# Side-chain changes in a minibinder against a pentapeptide repeat protein

The target was a pentapeptide repeat-containing protein from an Actinomycetes bacterium.

Target sequence: MDSSIDLNGGQLASRDFSGADLSNADLSSSNLWRANLCEVDLSGANLCRAFLCEVDLTGANLSNADLSGADLWSANLTGANLSGATLTGANMSGSNLEGAILPHNFGKIDSWSAGAWPTTLWPEGYGPVS

Starting binder sequence: NRELRSFLRQLRYVAEMAKEAYKGMDDEDILDDFEDWLFEKIEEAVKETKGATEKELEDFRKEAKRLVKEAMRIIRSQ

Here is the predicted structure of the unmutated complex.
């Protein structure tokens, strides 16, 4: 049984977690709209179906995190580490992924989010085929 | 206009997600900020869309604002 931090379903909009250690935390289905998660450790965290629109994840460690079905519309993921993360069904529309490390072995990021307005800012070498 | 239709689909999807995400939220400042953010996204879409007629932009604003107001009414009533 995981005894890490449990914030499942939490109302955490606009909260400041910058630099925190939330590794292996359960943030599934939480509302993190506009939260400050700058440089946070979210390695192995559960963010399944989390509402992360306009969140600041600049420089965050999301390695091996589960972002399945998460909504990251207009999120800032600049420089974030997403290696090993699960992004199945995630909405990445309008997010900034410049300098991010993306999981290489996952399938296509939801094409709705990849090609939808507003434009997602991909790291060099990634993004929809134009 | 394809871009405006695509934005409305995105807005509807995000609005539906928001209804669940904000269940039980009673911080009025946060709800006002979220509503303002959605209106800002509507105006960004208007500003960035090329080739739309004035009527198309007017119809889009009307529909997009209706979606946001309806979603916020539901959120605030929860």
């Amino acid at each position: 049984m995981d005894s890490s931090i449990d914030l499942n379903g939490g109302q955490l909009a606009s909260r400041d977690f910058s630099g925190a250690d939330l590794s292996n935390a359960d943030l599934s289905s939480s509302n993190l709209w506009r939260a400050n998660l700058c440089e946070v450790d979210l390695s192995g965290a559960n963010l399944c179906r989390a509402f992360l629109c306009e969140v600041d994840l600049t420089g965050a460690n999301l390695s091996n995190a589960d972002l399945s079905g998460a909504d990251l519309w207009s999120a800032n993921l600049t420089g974030a580490n997403l290696s090993g993360a699960t992004l199945t069904g995630a909405n990445m529309s309008g997010s900034n992924l410049e300098g991010a490390i993306l999981p290489h072995n996952f399938g296509k990021i939801d094409s709705w989010s990849a090609g939808a307005w507003p434009t997602t800012l991909w790291p060099e070498g990634y993004g929809p085929v134009s | 206009n394809r871009e405006l239709r695509s934005f409305l689909r995105q807005l509807r999807y995000v609005a539906e997600m928001a209804k669940e995400a904000y269940k039980g939220m009673d911080d009025e400042d946060i709800l006002d900020d979220f509503e303002d953010w959605l209106f800002e996204k509507i105006e960004e879409a208007v500003k960035e869309t090329k080739g739309a007629t004035e009527k198309e932009l007017e119809d889009f604003r009307k529909e997009a604002k209706r979606l946001v107001k309806e979603a916020m009414r539901i959120i605030r009533s929860q």

All structures were predicted, and every binding outcome was computed from them rather than measured.

1. Changing binder glutamate 3 to arginine appeared to leave predicted binding no better or worse. Glu3, early in helix 1, had no consistent partner, whereas arginine lay against target Trp117. Arginine often associates with aromatic rings, but this contact brought no evident benefit, and the starting design remained the parent sequence.

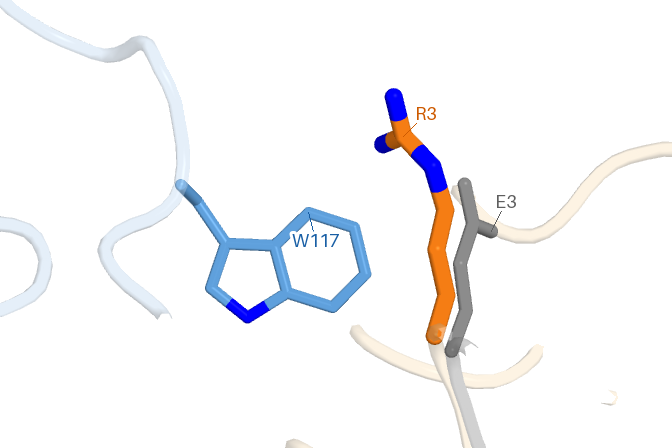
Glutamate 3 to arginine beside Trp117, with the old side chain in gray, the new one in orange and target residues in blue. These views use one predicted model apiece and draw its polar contacts as dashes; some don't hold up in repeat predictions, and the text doesn't count them.

2. Predicted affinity decreased sharply after alanine 21, in helix 1, was changed to tryptophan. Alanine had rested against target Asn31 and Phe51. Tryptophan kept the backbone hydrogen bond to target Gln11, touched Phe51 and Asp71, and hydrogen-bonded to the Arg49 backbone, while binder Lys41 gained a salt bridge to target Glu54. However, binder Val14, Met17 and Ala18 all lost Phe51, suggesting that the bulky indole pried the helix away from that ring.

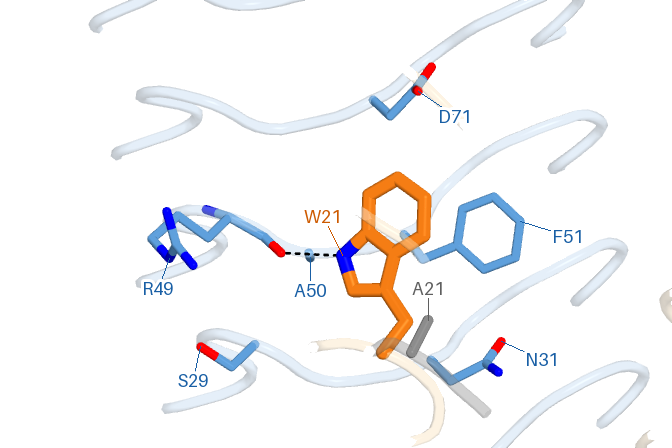
Alanine 21 to tryptophan, with target Asn31, Arg49, Phe51 and Asp71.

3. The change of lysine 23 to glutamine was computed to be neutral for binding. Both versions of this binder loop residue hydrogen-bonded to target Gln11 through the backbone, which probably explained why the side chain mattered little. Binder Trp37 also gained a contact with target Arg34, but the parent sequence was kept.

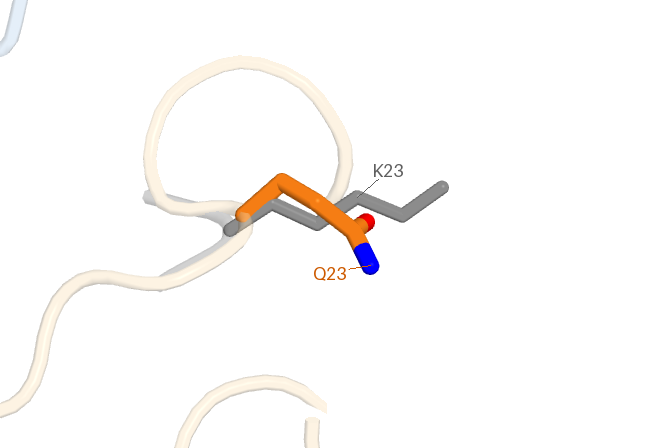
Lysine 23 to glutamine, with no target residue near enough to be drawn.

4. Relative to the parent sequence, changing tyrosine 22 to valine lowered the modelled affinity. Tyrosine, at the end of helix 1, had lain against target Asn31, whereas valine only grazed Asn31 and Gln11. The short, branched side chain apparently could not cover the surface reached by a ring.

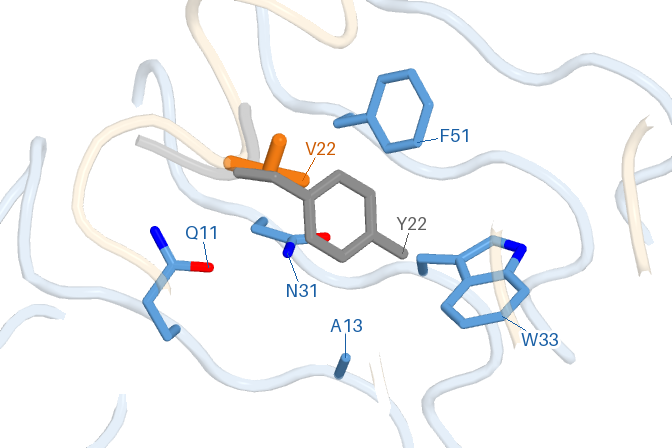
Tyrosine 22 to valine, with target Gln11, Asn31, Trp33 and Phe51.

5. When isoleucine 30 was changed to tyrosine, predicted binding declined. This helix 2 residue gave up its nonpolar contact with target Trp33 and merely brushed Ala13. New contacts of binder Tyr13 with target Asp71, and of binder Trp37 with target Arg34, did not compensate. The compact aliphatic side chain seemed to fit the indole better.

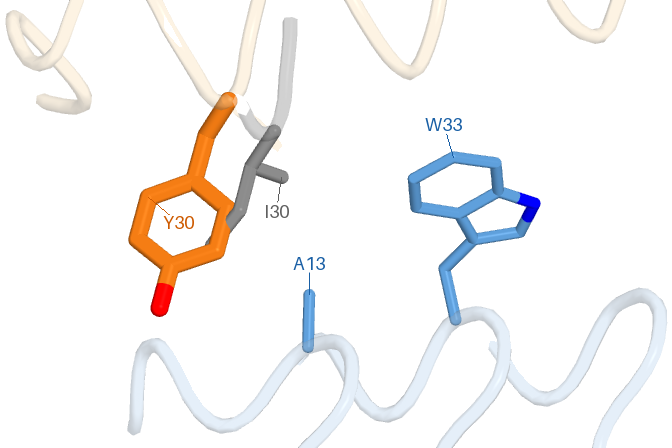
Isoleucine 30 to tyrosine, with target Ala13 and Trp33.

6. In the model, changing valine 14 to leucine in helix 1 left the binder worse at binding. Leucine retained valine's contacts with target Phe51 and Trp73 and added Cys53. Binder Gln10, Trp37 and Lys41 gained, respectively, a hydrogen bond to the target Trp117 backbone, a contact with Arg34 and a salt bridge to Glu54. Yet Gln10 and Lys41 no longer lay against Trp73, so the longer side chain may have disturbed the fit around that ring.

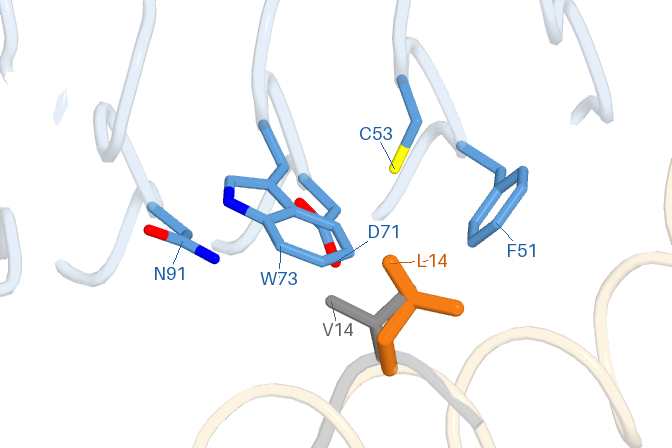
Valine 14 to leucine, with target Phe51, Cys53 and Trp73.

7. Predicted affinity increased after tyrosine 22 was changed to phenylalanine. The helix 1 ring still met target Asn31 and now also engaged Trp33 and Phe51. Removing the hydroxyl, which is costly to bury without a partner, plausibly let it settle against these aromatic residues. This variant became the parent sequence.

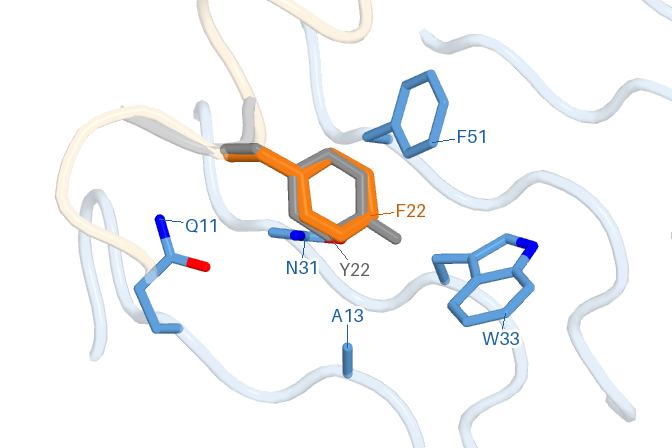
Tyrosine 22 to phenylalanine, with target Asn31, Trp33 and Phe51.

8. The change of phenylalanine 34 to isoleucine, in helix 2, was computed to be unfavorable for binding. Both residues contacted target Trp33 and Phe51, so the partners alone did not explain the result. A broad, flat ring may have filled the space beside them more completely.

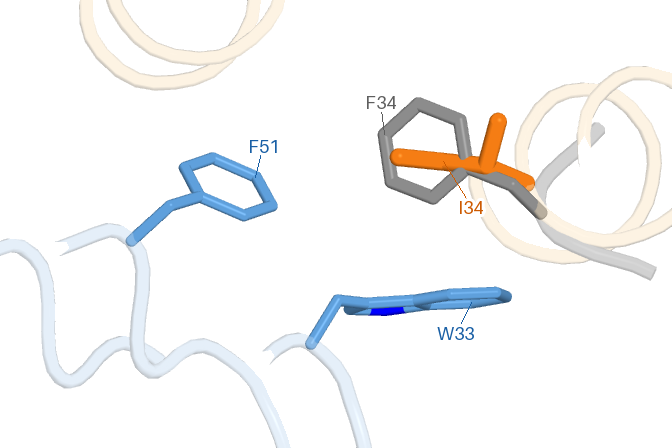
Phenylalanine 34 to isoleucine, with target Trp33 and Phe51.

9. Changing glutamate 44 to phenylalanine neither raised nor lowered the modelled affinity. Although Glu44, in helix 2, had touched target Trp117 in the starting design, it had no persistent contact in the parent sequence. Phenylalanine found none either, and the change was not retained.

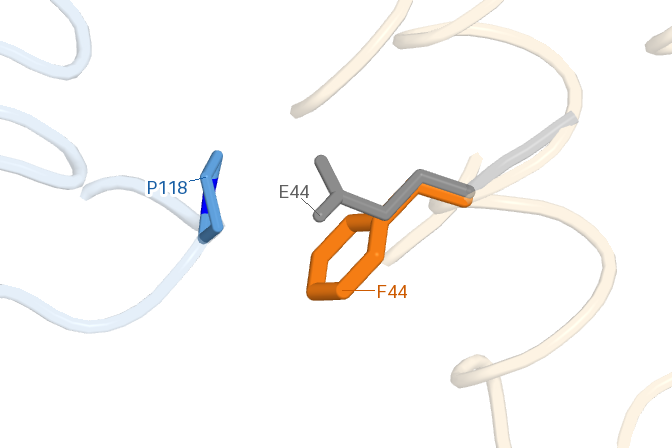
Glutamate 44 to phenylalanine, with target Pro118.

10. When phenylalanine 22 was changed to leucine, predicted binding declined. The helix 1 contacts with target Asn31, Trp33 and Phe51 gave way to glancing ones with Gln11 and Asn31. Leucine thus resembled valine, suggesting that this position needed the reach and shape of a ring as well as hydrophobicity.

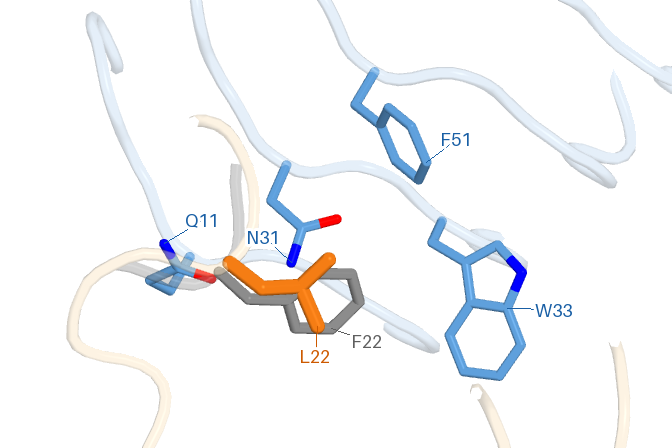
Phenylalanine 22 to leucine, with target Gln11, Asn31, Trp33 and Phe51.

11. Changing alanine 21 to leucine appeared to make the binder worse at binding in the model. Leucine preserved the backbone hydrogen bonds to target Gln11 and Asn31 and still rested against Asn31 and Phe51. Its binder neighbors Met17, Ala18 and Phe22, however, lost Phe51. As with tryptophan, extra bulk here seemed to hold helix 1 off the target.

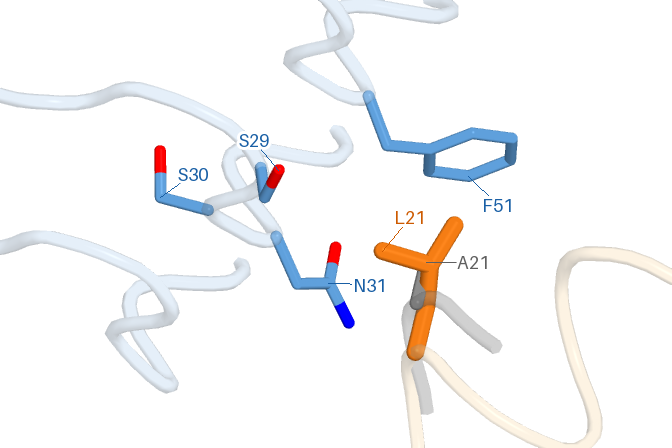
Alanine 21 to leucine, with target Ser29, Ser30, Asn31 and Phe51.

12. Predicted affinity was maintained after glutamate 3 was changed to glutamine. Where glutamate had lacked a regular partner, glutamine skimmed target Trp117, and binder Tyr13 gained a contact with target Asn91. With negative, positive and neutral residues faring alike, this end of helix 1 appeared peripheral. The parent sequence was kept.

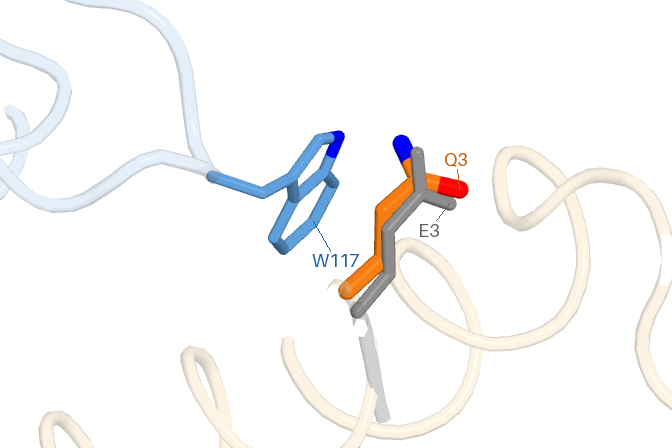
Glutamate 3 to glutamine, with target Trp117.

13. The change of alanine 18 to glutamate, in helix 1, was computed to be strongly unfavorable for binding. Both residues touched target Phe51, and no lost contact accounted for the drop. A likely cause was the placement of a larger, charged group against a nonpolar ring, where it would shed water without gaining a polar partner.

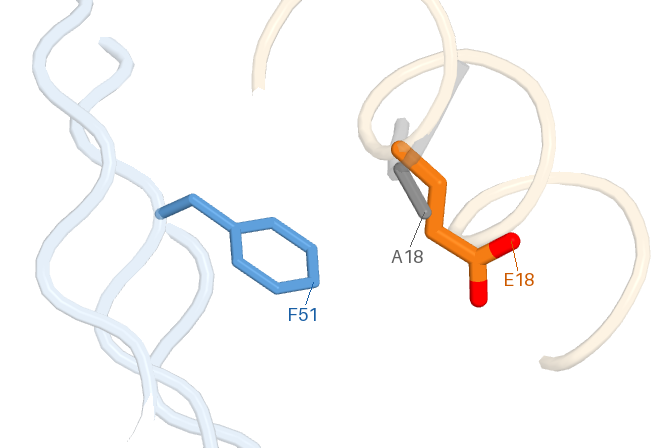
Alanine 18 to glutamate, with target Phe51.

14. Relative to the parent sequence, changing methionine 17 to arginine raised the modelled affinity. Arginine kept this helix 1 position's contact with target Phe51 and added hydrogen bonds to the backbones of target Arg49 and Gly69. Binder Tyr13 also gained target Asn91. The guanidinium group can donate to backbone carbonyls as methionine cannot, and this apparently outweighed the nearby positive charge of Arg49. This variant became the parent sequence.

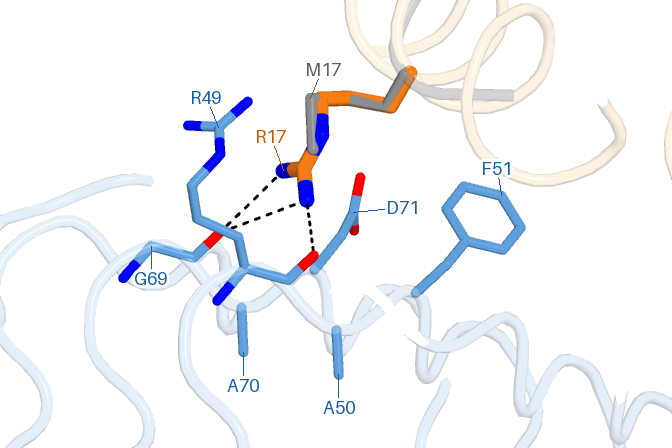
Methionine 17 to arginine, with target Arg49, Phe51, Gly69 and Asp71.

15. When glutamate 48 was changed to methionine, predicted binding held steady. Both side chains extended from helix 2 to target Trp117. Making the contact more hydrophobic offered no apparent advantage, perhaps because it remained partly exposed to solvent, and glutamate was kept.

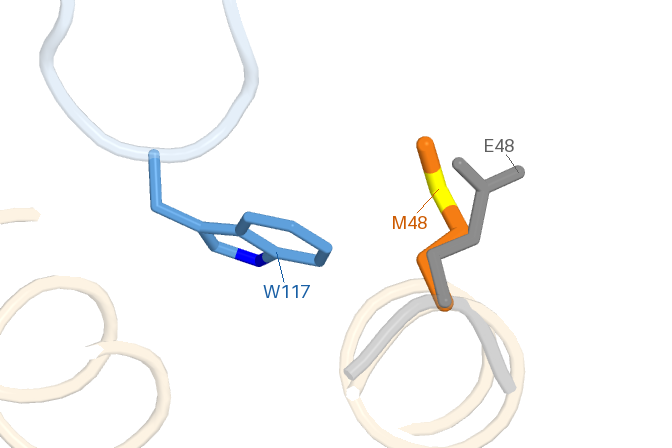
Glutamate 48 to methionine, with target Trp117.

16. In the model, changing glutamate 44 to arginine left binding about the same. Glutamate had no stable partner, and arginine made only a faint contact with target Trp117. Like phenylalanine at this helix 2 position, it seemed to lie too far out to contribute and was not adopted.

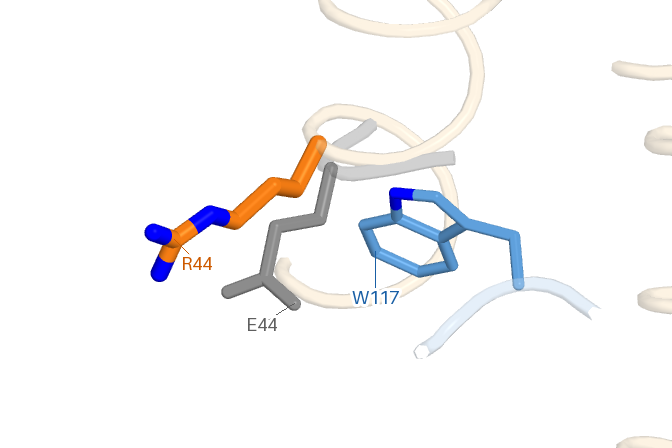
Glutamate 44 to arginine, with target Trp117.

17. Predicted affinity was maintained after glutamate 48 was changed to valine. The helix 2 contact with target Trp117 persisted despite the shorter side chain. Together with methionine, this suggested little preference for length or charge here, and the parent sequence was unchanged.

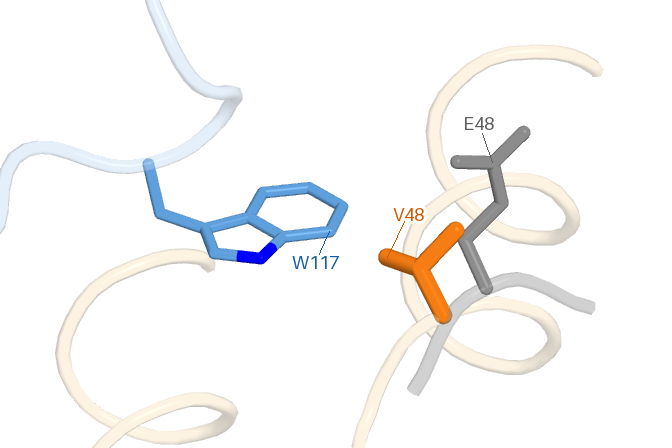
Glutamate 48 to valine, with target Trp117.

The best design was variant 14, which combined tyrosine 22 to phenylalanine with methionine 17 to arginine. It was predicted to bind far better than the starting design, and its interface was modelled with confidence.

Final binder sequence: NRELRSFLRQLRYVAERAKEAFKGMDDEDILDDFEDWLFEKIEEAVKETKGATEKELEDFRKEAKRLVKEAMRIIRSQ

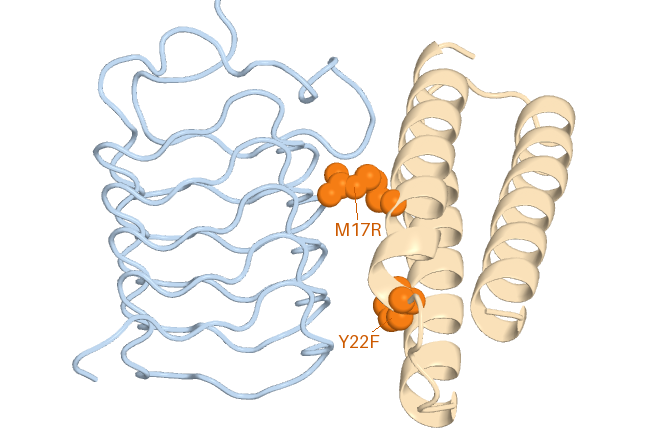
The final complex, with the target in pale blue, the binder in pale orange and the side chains that differ from the start as orange spheres.

Overall, the predictions favored a close, largely nonpolar fit around target Trp33, Phe51 and Trp73. On the binder, they favored phenylalanine at positions 22 and 34, compact aliphatic residues at Val14 and Ile30, and small alanines at positions 18 and 21 facing Phe51. At position 17 they favored arginine, which combined contact with Phe51 and hydrogen bonds to the target backbone. Binder Phe7, Gln10, Trp37 and Lys41 surrounded target Trp73, the last three also hydrogen-bonding to Asn91, Glu54 and Ser74, respectively, but these positions were not varied. Binder positions 3, 23, 44 and 48 tolerated every change tried.

The predictions disfavored added bulk at binder positions 14, 21 and 30, glutamate at 18, and aliphatic replacements for the rings at 22 and 34. New contacts did not rescue variants that loosened the fit around the target's central aromatic residues.